# Mutating a nanobody against ParE

The target is plasmid stabilization protein ParE, from Pseudomonadaceae.

Target sequence: MLTIALTDKAQSDLEGIHEYYATICGSVVANRIVIDVLGELESLRTFSGLGRRSEFPGVRELVLGRYPYAAPYRVKGDQVQVLRVLHHSMDR

Starting nanobody, numbered sequentially: DVQLQASGGGSVQAGGSLRLSCVASQNISRFFAMGWYRQVPGSQRERVALIFKDITDYAGSVEGRFTISRDNAKNSIYLQMNNLKPEDSAVYYCRALGRNTYWGQGTQVTVSS

The predicted pose of the binder on its target:
């Protein structure tokens, strides 16, 4: 089974998502969203091929089902390294 | 490298309480999230509790009975487990998530009916 790692940029992206929703929807909603996003990322421990191929060699992209985010990631040894968590409109 | 040391497991009757501790070898403020997981033989580890900044979340099966907390000064997280049930019996692991994932050694919790 693989392990999940978050780059510094991915961690910052998640903190930004939290701050954004805390401002517009309140902290309870923001908390739930970040927890749900982490849960979707955790699925890559078991299904690291779940994401689609990206334009960058060795990088796949998980399109999150519940929220308008995508997470580019790569598999490095026994680790799934989540590179970013980006809003669809920012990534196009 | 980061080491996590979990302790506080033991045997208790149903309805009882236990408090687990997890001490890190480094400043825990460096991790994005920390949490407690549990595992019974033959199953995957399941998340029991998570702490992210000052935000906590719990598995539905333990909500209202378990409380995760953090003490940055002691580089520790804790799991207060109240009203324990036999189905809570498992090996409990602490986890730190950041640039890497780190797991503590397990501590056995056994709840007798």
């Amino acid at each position: 089974m693989l392990t999940i790692a978050l780059t510094d940029k991915a961690q910052s992206d998640l903190e930004g998502i939290h701050e954004y929703y805390a401002t517009i929807c309140g902290s309870v909603v923001a908390n739930r969203i970040v927890i749900d996003v982490l849960g979707e990322l955790e699925s890559l421990r078991t299904f690291s091929g779940l994401g689609r191929r990206s334009e960058f060699p060795g990088v796949r992209e998980l399109v999150l089902g519940r929220y308008p985010y995508a997470a580019p990631y790569r598999v490095k040894g026994d680790q799934v390294q989540v590179l970013r968590v980006l809003h669809h409109s920012m990534d196009r | 490298d980061v080491q996590l040391q979990a302790s506080g497991g033991g045997s208790v009757q149903a309805g009882g309480s236990l408090r687990l501790s997890c001490v890190a070898s480094q400043n825990i403020s460096r991790f994005f999230a920390m949490g407690w997981y549990r595992q019974v033989p033959g199953s995957q580890r399941e998340r029991v509790a998570l702490i992210f900044k000052d935000i906590t979340d719990y598995a539905g099966s333990v909500e209202g009975r378990f409380t995760i907390s953090r003490d940055n000064a002691k580089n520790s997280i804790y799991l207060q487990m109240n009203n324990l049930k036999p189905e809570d019996s498992a090996v409990y692991y602490c986890r730190a998530l950041g640039r890497n994932t780190y797991w503590g050694q397990g501590t056995q919790v056994t709840v007798s009916s």

All structures and binding changes described here are computed predictions, not experimental observations.

## Candidate 1

Does Thr101Gly make the nanobody a weaker binder of ParE?

Prediction: No, a stronger one, and it becomes the working design. In CDR3, Thr101 hydrogen-bonds to the backbone of target Ile4, whereas glycine bonds through its own backbone to target Gln79, displacing binder Asn100 as its partner. Binder Phe52 and Trp103 gain contacts with target Ile35 and Met1, respectively. Losing the side chain may let the loop settle better.

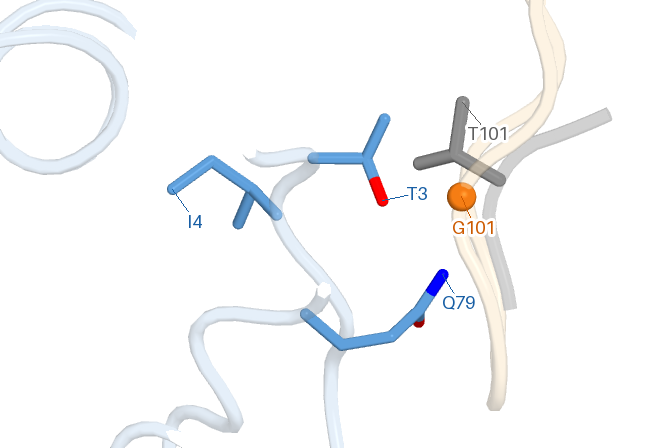
Thr101Gly, with the old residue gray, the new one orange, and target Thr3, Ile4 and Gln79 blue. These views use one predicted model apiece and draw its polar contacts as dashes; some don't hold up in repeat predictions, and the text doesn't count them.

## Candidate 2

Is the interaction with ParE likely to be reinforced by Gly101His?

Prediction: No, likely undermined, so glycine stays. Histidine still hydrogen-bonds to target Gln79 and rests against it and Thr3, while packing grows elsewhere. These gains do not explain the decline; the loop may need glycine's flexibility.

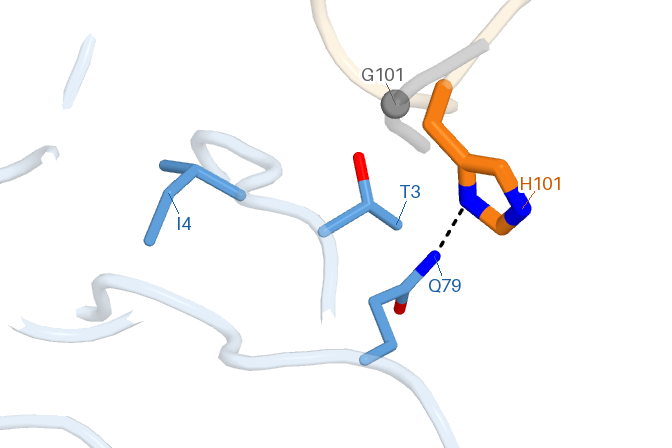
Gly101His beside target Thr3, Ile4 and Gln79.

## Candidate 3

Would Lys53Arg/Ile55Ser be preferred over the working design for engaging ParE?

Prediction: Yes, it is expected to bind better, and both CDR2 mutations are kept. Position 53 shifts from target Glu15 to His18 and Asn31, which Ile55 previously touched. The smaller Ser55 hydrogen-bonds to Asn31, plausibly suiting this polar patch, though this comparison cannot separate the mutations.

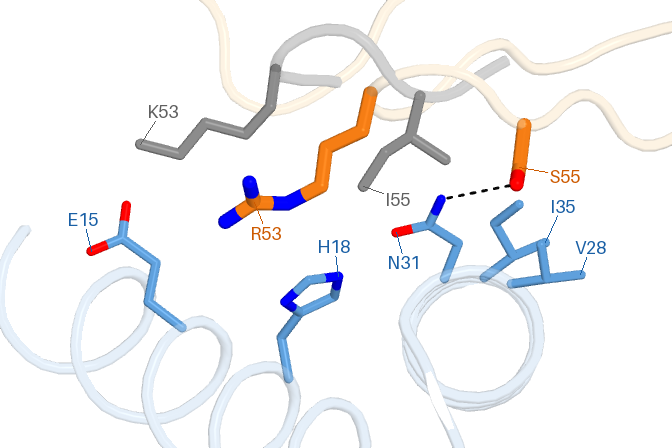
Lys53Arg/Ile55Ser near target Glu15, His18 and Asn31.

## Candidate 4

Where does Arg53Lys stand relative to the working design in binding ParE?

Prediction: About level, and Arg53 stays. Lysine keeps the contact with target His18, loses Asn31 and forms a salt bridge with Glu15. Either positive residue seems to serve, which points to Ser55 as the source of the previous gain.

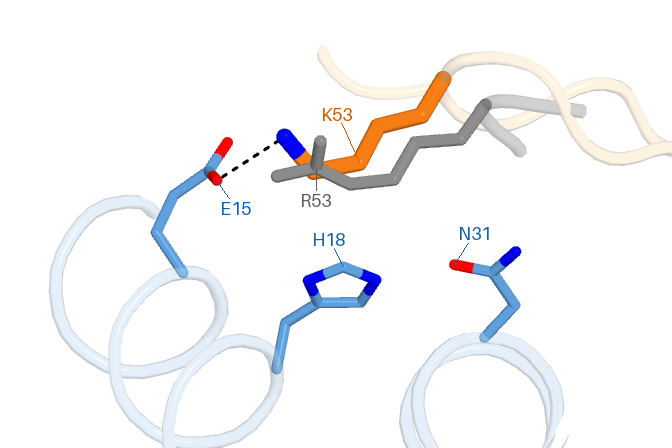
Arg53Lys with target Glu15, His18 and Asn31.

## Candidate 5

Does Arg95Met weaken the nanobody's hold on ParE?

Prediction: No, it strengthens the modelled hold and is carried forward. Arg95 in CDR3 forms a salt bridge with target Glu42 but also lies near the positive target Arg45. Methionine makes no lasting contact, so relief from charge repulsion probably outweighs the lost bridge.

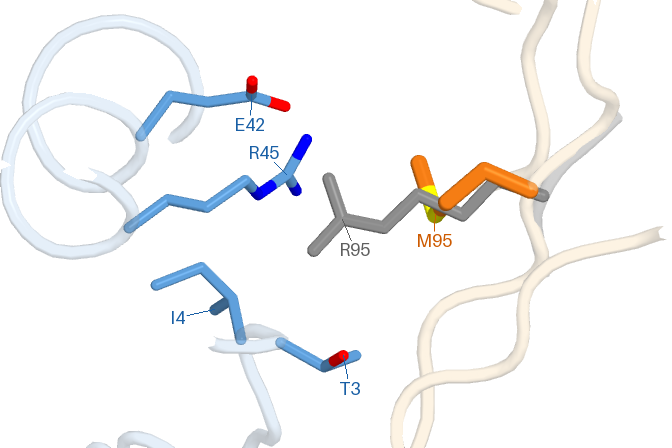
Arg95Met near target Glu42 and Arg45.

## Candidate 6

Is Gly101Leu likely to reinforce the interaction?

Prediction: No, likely to undermine it severely, so Gly101 remains. Leucine exchanges the bond to target Gln79 for packing and backbone pairing with Ile4. Meanwhile, binder Phe32 loses target Leu6, Gln11 and Leu38, and the Arg45 residues of the two chains come close. Bulk here seems to shift the nanobody at the expense of more valuable contacts.

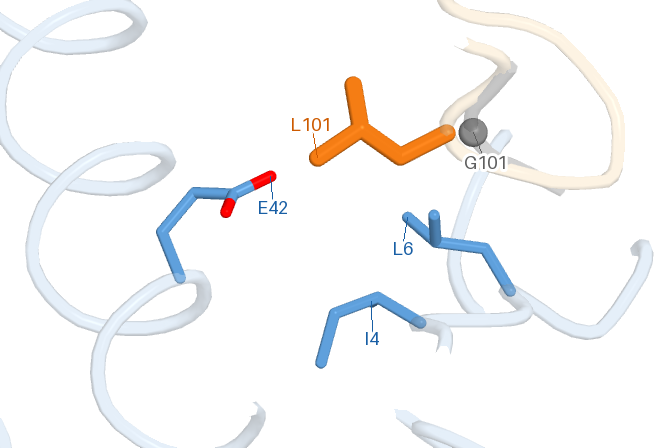
Gly101Leu, with the binders overlaid, near target Ile4, Leu6 and Glu42.

## Candidate 7

Would Phe32Asn/Phe52Val be favored over the working design for binding ParE?

Prediction: No, the working design is expected to bind far better. Phe32 in CDR1 nestles among target Leu6, Gln11, Leu14, Val34 and Leu38, while Phe52 in CDR2 covers His18, Asn31, Val34 and Ile35. The variant cannot be placed reliably on ParE. Its smaller side chains probably bury too little nonpolar surface, though each mutation's share is unknown.

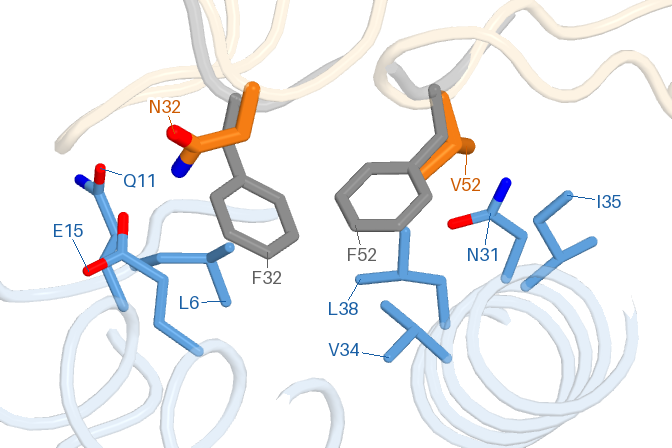
Phe32Asn/Phe52Val overlaid on the working design's pose, near target Leu6, Val34, Ile35 and Leu38.

## Candidate 8

Where does Phe32Tyr/Ser55Leu stand against the working design?

Prediction: Far behind, and neither mutation is kept. Tyr32 touches the same target residues as phenylalanine, while Leu55 still meets target Asn31 but loses the hydrogen bond. The cost could come from that loss, from burying a hydroxyl in a largely nonpolar site, or from both.

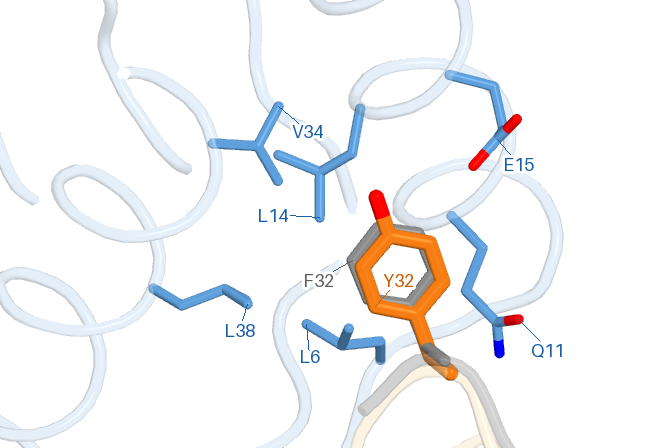
Phe32Tyr among target Leu6, Gln11, Leu14, Val34 and Leu38.

## Candidate 9

Does Arg99Val make the nanobody a weaker binder?

Prediction: No, computed binding is essentially unchanged, and the working design stands. This CDR3 position gives up its salt bridge with target Asp8, and valine only grazes Ala5, Leu6, Asp8 and Gln11. The backbone of binder Thr56 gains a hydrogen bond to target Arg32. The bridge appears dispensable.

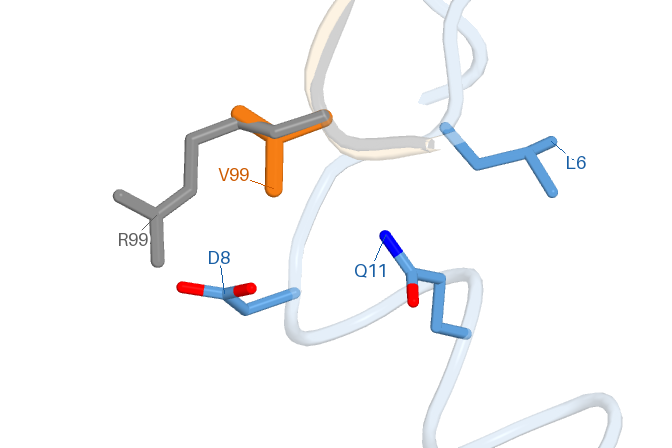
Arg99Val beside target Leu6, Asp8 and Gln11.

## Candidate 10

Is the interaction likely to be reinforced by Arg99Ser?

Prediction: No, likely left as is, so serine is not adopted. Hydrogen bonds to target Asp8 and Gln11 replace the Asp8 salt bridge, apparently an even trade.

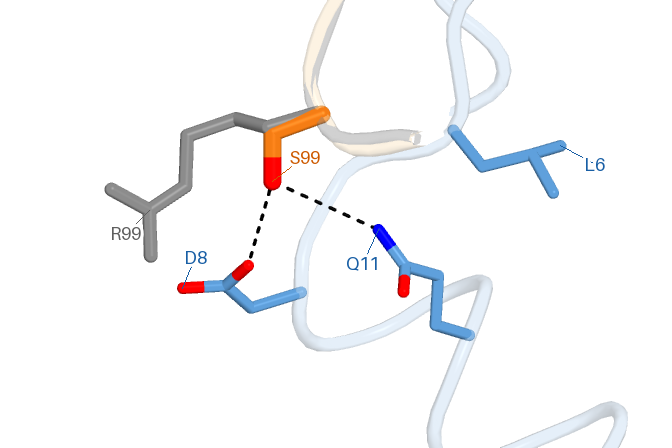
Arg99Ser beside target Leu6, Asp8 and Gln11.

## Candidate 11

Would Phe52Ser/Leu97Phe be preferred for engaging ParE?

Prediction: No, the working design binds far better in the model. Its Leu97, in CDR3, lies along target strand residues Ile4, Ala5 and Leu6, and its Phe52 rests on the helices. No dependable binding arrangement emerges for the variant. Removing the ring at 52, crowding the strand at 97, or both could be responsible.

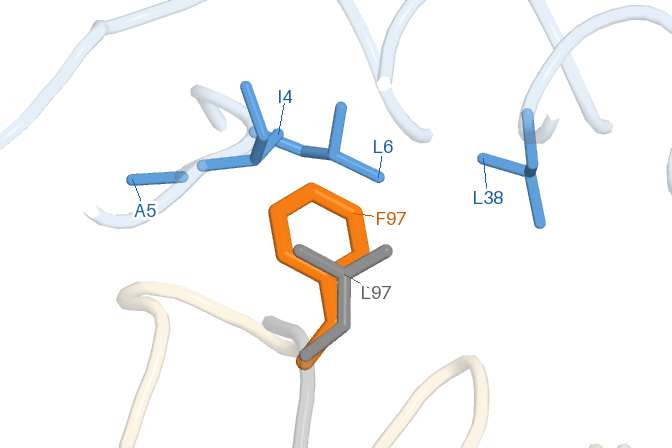
Leu97Phe overlaid on the working design's pose, near target Ile4, Ala5, Leu6 and Leu38.

## Candidate 12

How does Thr56Asp compare with the working design in binding ParE?

Prediction: Roughly level, and Thr56 is retained. This CDR2 threonine only brushes target Arg32. Aspartate finds no steady partner despite its complementary charge, suggesting that the side chain here contributes little.

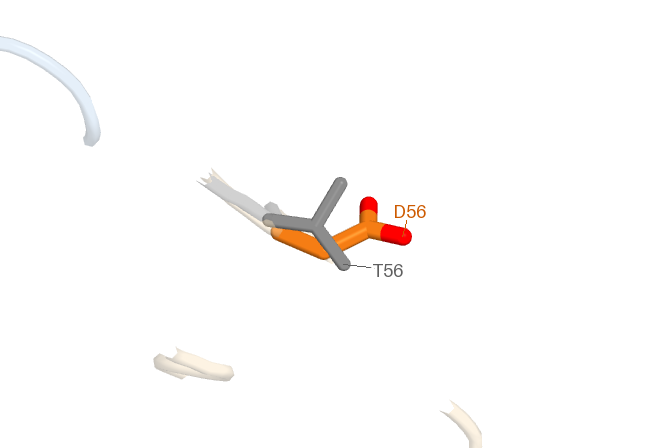
Thr56Asp, with no target residue close enough to draw.

## Candidate 13

Does Leu97Met leave the nanobody a weaker binder?

Prediction: No, expected binding is about the same, and leucine stays. Methionine keeps target Ile4 and Leu6 and swaps Ala5 for Glu42, while binder Trp103 loses its hydrogen bond to target Thr3. A flexible nonpolar chain of similar size seems an adequate substitute.

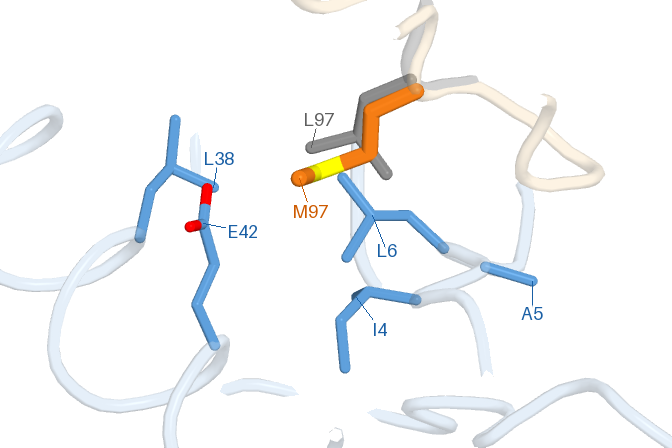
Leu97Met with target Ile4, Ala5, Leu6 and Glu42.

## Candidate 14

Is Phe52Tyr/Arg99Asn likely to reinforce the interaction?

Prediction: Yes, likely so, and both mutations join the working design. Tyr52 preserves the ring's packing and adds a hydrogen bond to target Glu15. Asn99 replaces the salt bridge with hydrogen bonds to target Gln11 and to both the side chain and backbone of Asp8. The neutral results at 99 hint that tyrosine matters more, but neither mutation is tested alone.

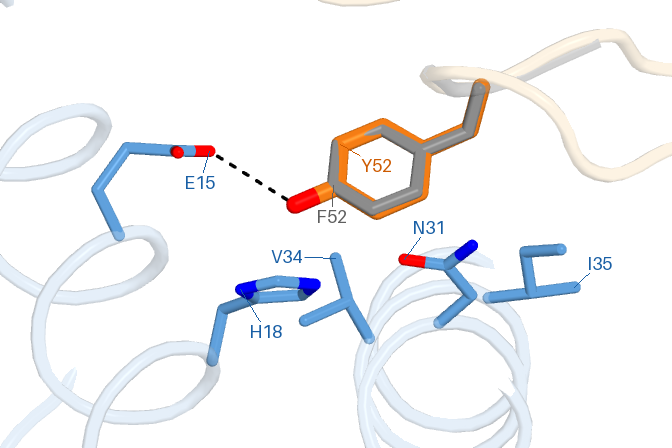
Phe52Tyr among target Glu15, His18, Asn31, Val34 and Ile35.

## Candidate 15

Would Asp54Ile/Asp57Tyr be preferred over the working design?

Prediction: No, the working design is expected to bind better and keeps both CDR2 aspartates. Ile54 cannot reproduce the hydrogen bond to target Asn31, and Tyr57 merely touches Ile35 as aspartate does. Binder Arg53 also loses Asn31, and hydrogen bonds to target Thr3 and Arg45 disappear, although binder Gly101 gains backbone pairing with target Ile4. Disrupting the network around Asn31 is a plausible cause.

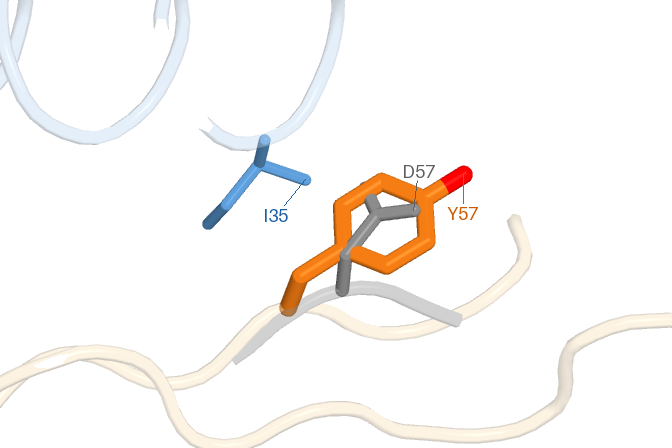
Asp57Tyr beside target Ile35.

## Candidate 16

Where does Tyr52Asn stand relative to the working design?

Prediction: Far behind, so Tyr52 stays. Asparagine maintains neither the bond to target Glu15 nor the packing against His18, Asn31, Val34 and Ile35. Binder neighbors Arg53 and Asp54 lose contacts too, suggesting that the ring both covers the helices and steadies CDR2.

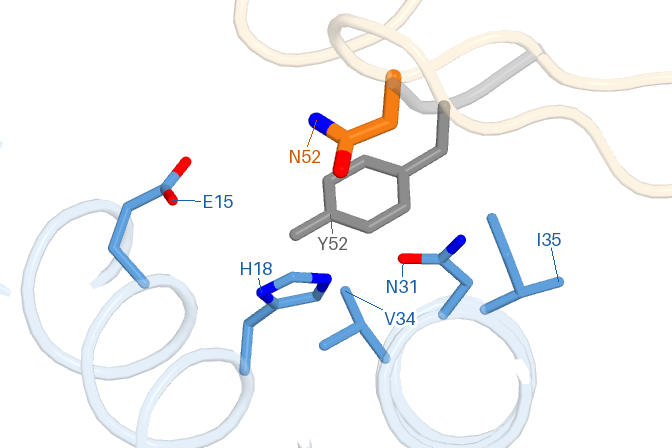
Tyr52Asn with target Glu15, His18, Asn31, Val34 and Ile35.

## Candidate 17

Does Leu50Phe/Tyr52Thr make the nanobody a weaker binder?

Prediction: Yes, much weaker in the model, and the pair is dropped. The nanobody sits differently, with CDR2 position 50 moving from target Ile35 to Cys25, and position 52 leaving its usual patch for target Val29. This fits a need for the ring at 52, though extra bulk at 50 may contribute.

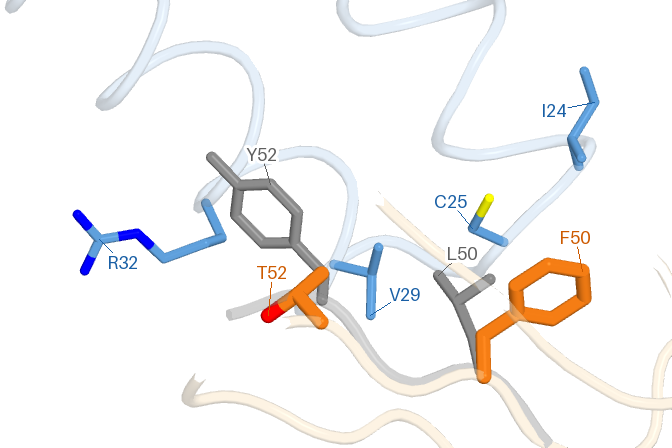
Leu50Phe/Tyr52Thr, with the binders overlaid, near target Ile24, Cys25, Val29 and Arg32.

## Candidate 18

Is the interaction likely to be reinforced by Arg53Lys/Ser55Ile?

Prediction: No, likely greatly undermined, so the working design stands. Lys53 retains target Glu15 and His18 but loses Asn31. Ile55 touches target Asn31 and Ile35 without serine's hydrogen bond, while binder Asp54 loses its bond to Asn31 and binder Leu50 parts from Ile35. Since lysine is tolerated in candidate 4, isoleucine is the likelier cause, although the surrounding sequence now differs.

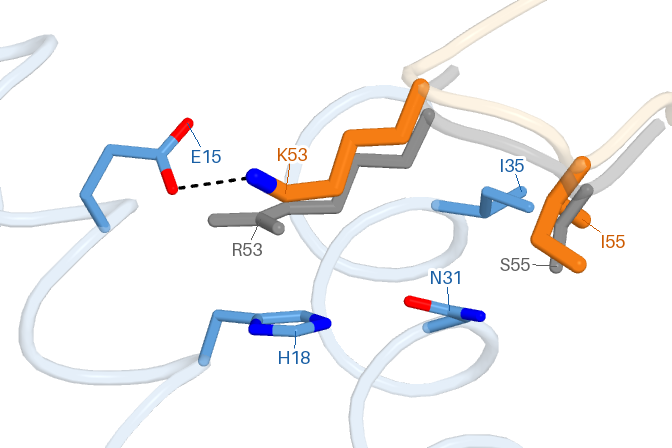
Arg53Lys/Ser55Ile near target Glu15, His18, Asn31 and Ile35.

## What does ParE want from a binder?

The best design carries Phe52Tyr/Lys53Arg/Ile55Ser/Arg95Met/Arg99Asn/Thr101Gly. It is predicted to bind far better than the starting nanobody, with a confidently modelled interface.

Final sequence: DVQLQASGGGSVQAGGSLRLSCVASQNISRFFAMGWYRQVPGSQRERVALIYRDSTDYAGSVEGRFTISRDNAKNSIYLQMNNLKPEDSAVYYCMALGNNGYWGQGTQVTVSS

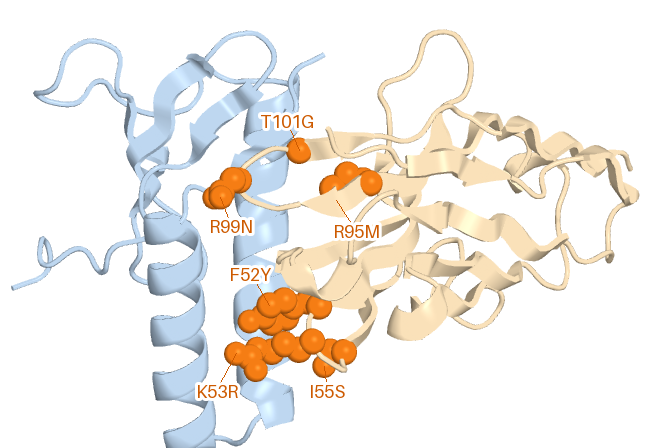
The final complex, with ParE pale blue, the nanobody pale orange and the mutated side chains as orange spheres.

On the target helices, the predictions favor two aromatic anchors: binder Phe32 in the patch around target Leu14, Val34 and Leu38, and a ring at 52, where tyrosine also reaches target Glu15. Beside them, they favor a positive residue at 53 and the short, polar Asp54 and Ser55, which hydrogen-bond to target Asn31. Binder Leu50 and Asp57 cover target Ile35.

Along the target's first strand, they favor leucine or methionine at binder position 97 and glycine at 101, with Gly98 pairing with the backbone of target Leu6. Uncharged methionine is preferred to arginine at 95, while 56 and 99 tolerate the changes tried. Framework residues Tyr37, Gln44, Arg45 and Trp103 also touch ParE, but their importance is untested.

The predictions disfavor losing the ring at binder position 52, adding bulk at 101 and placing positive charge near target Arg45. Large nonpolar residues at 54 or 55 and replacements for Phe32 also look risky, though that evidence comes mostly from paired mutations.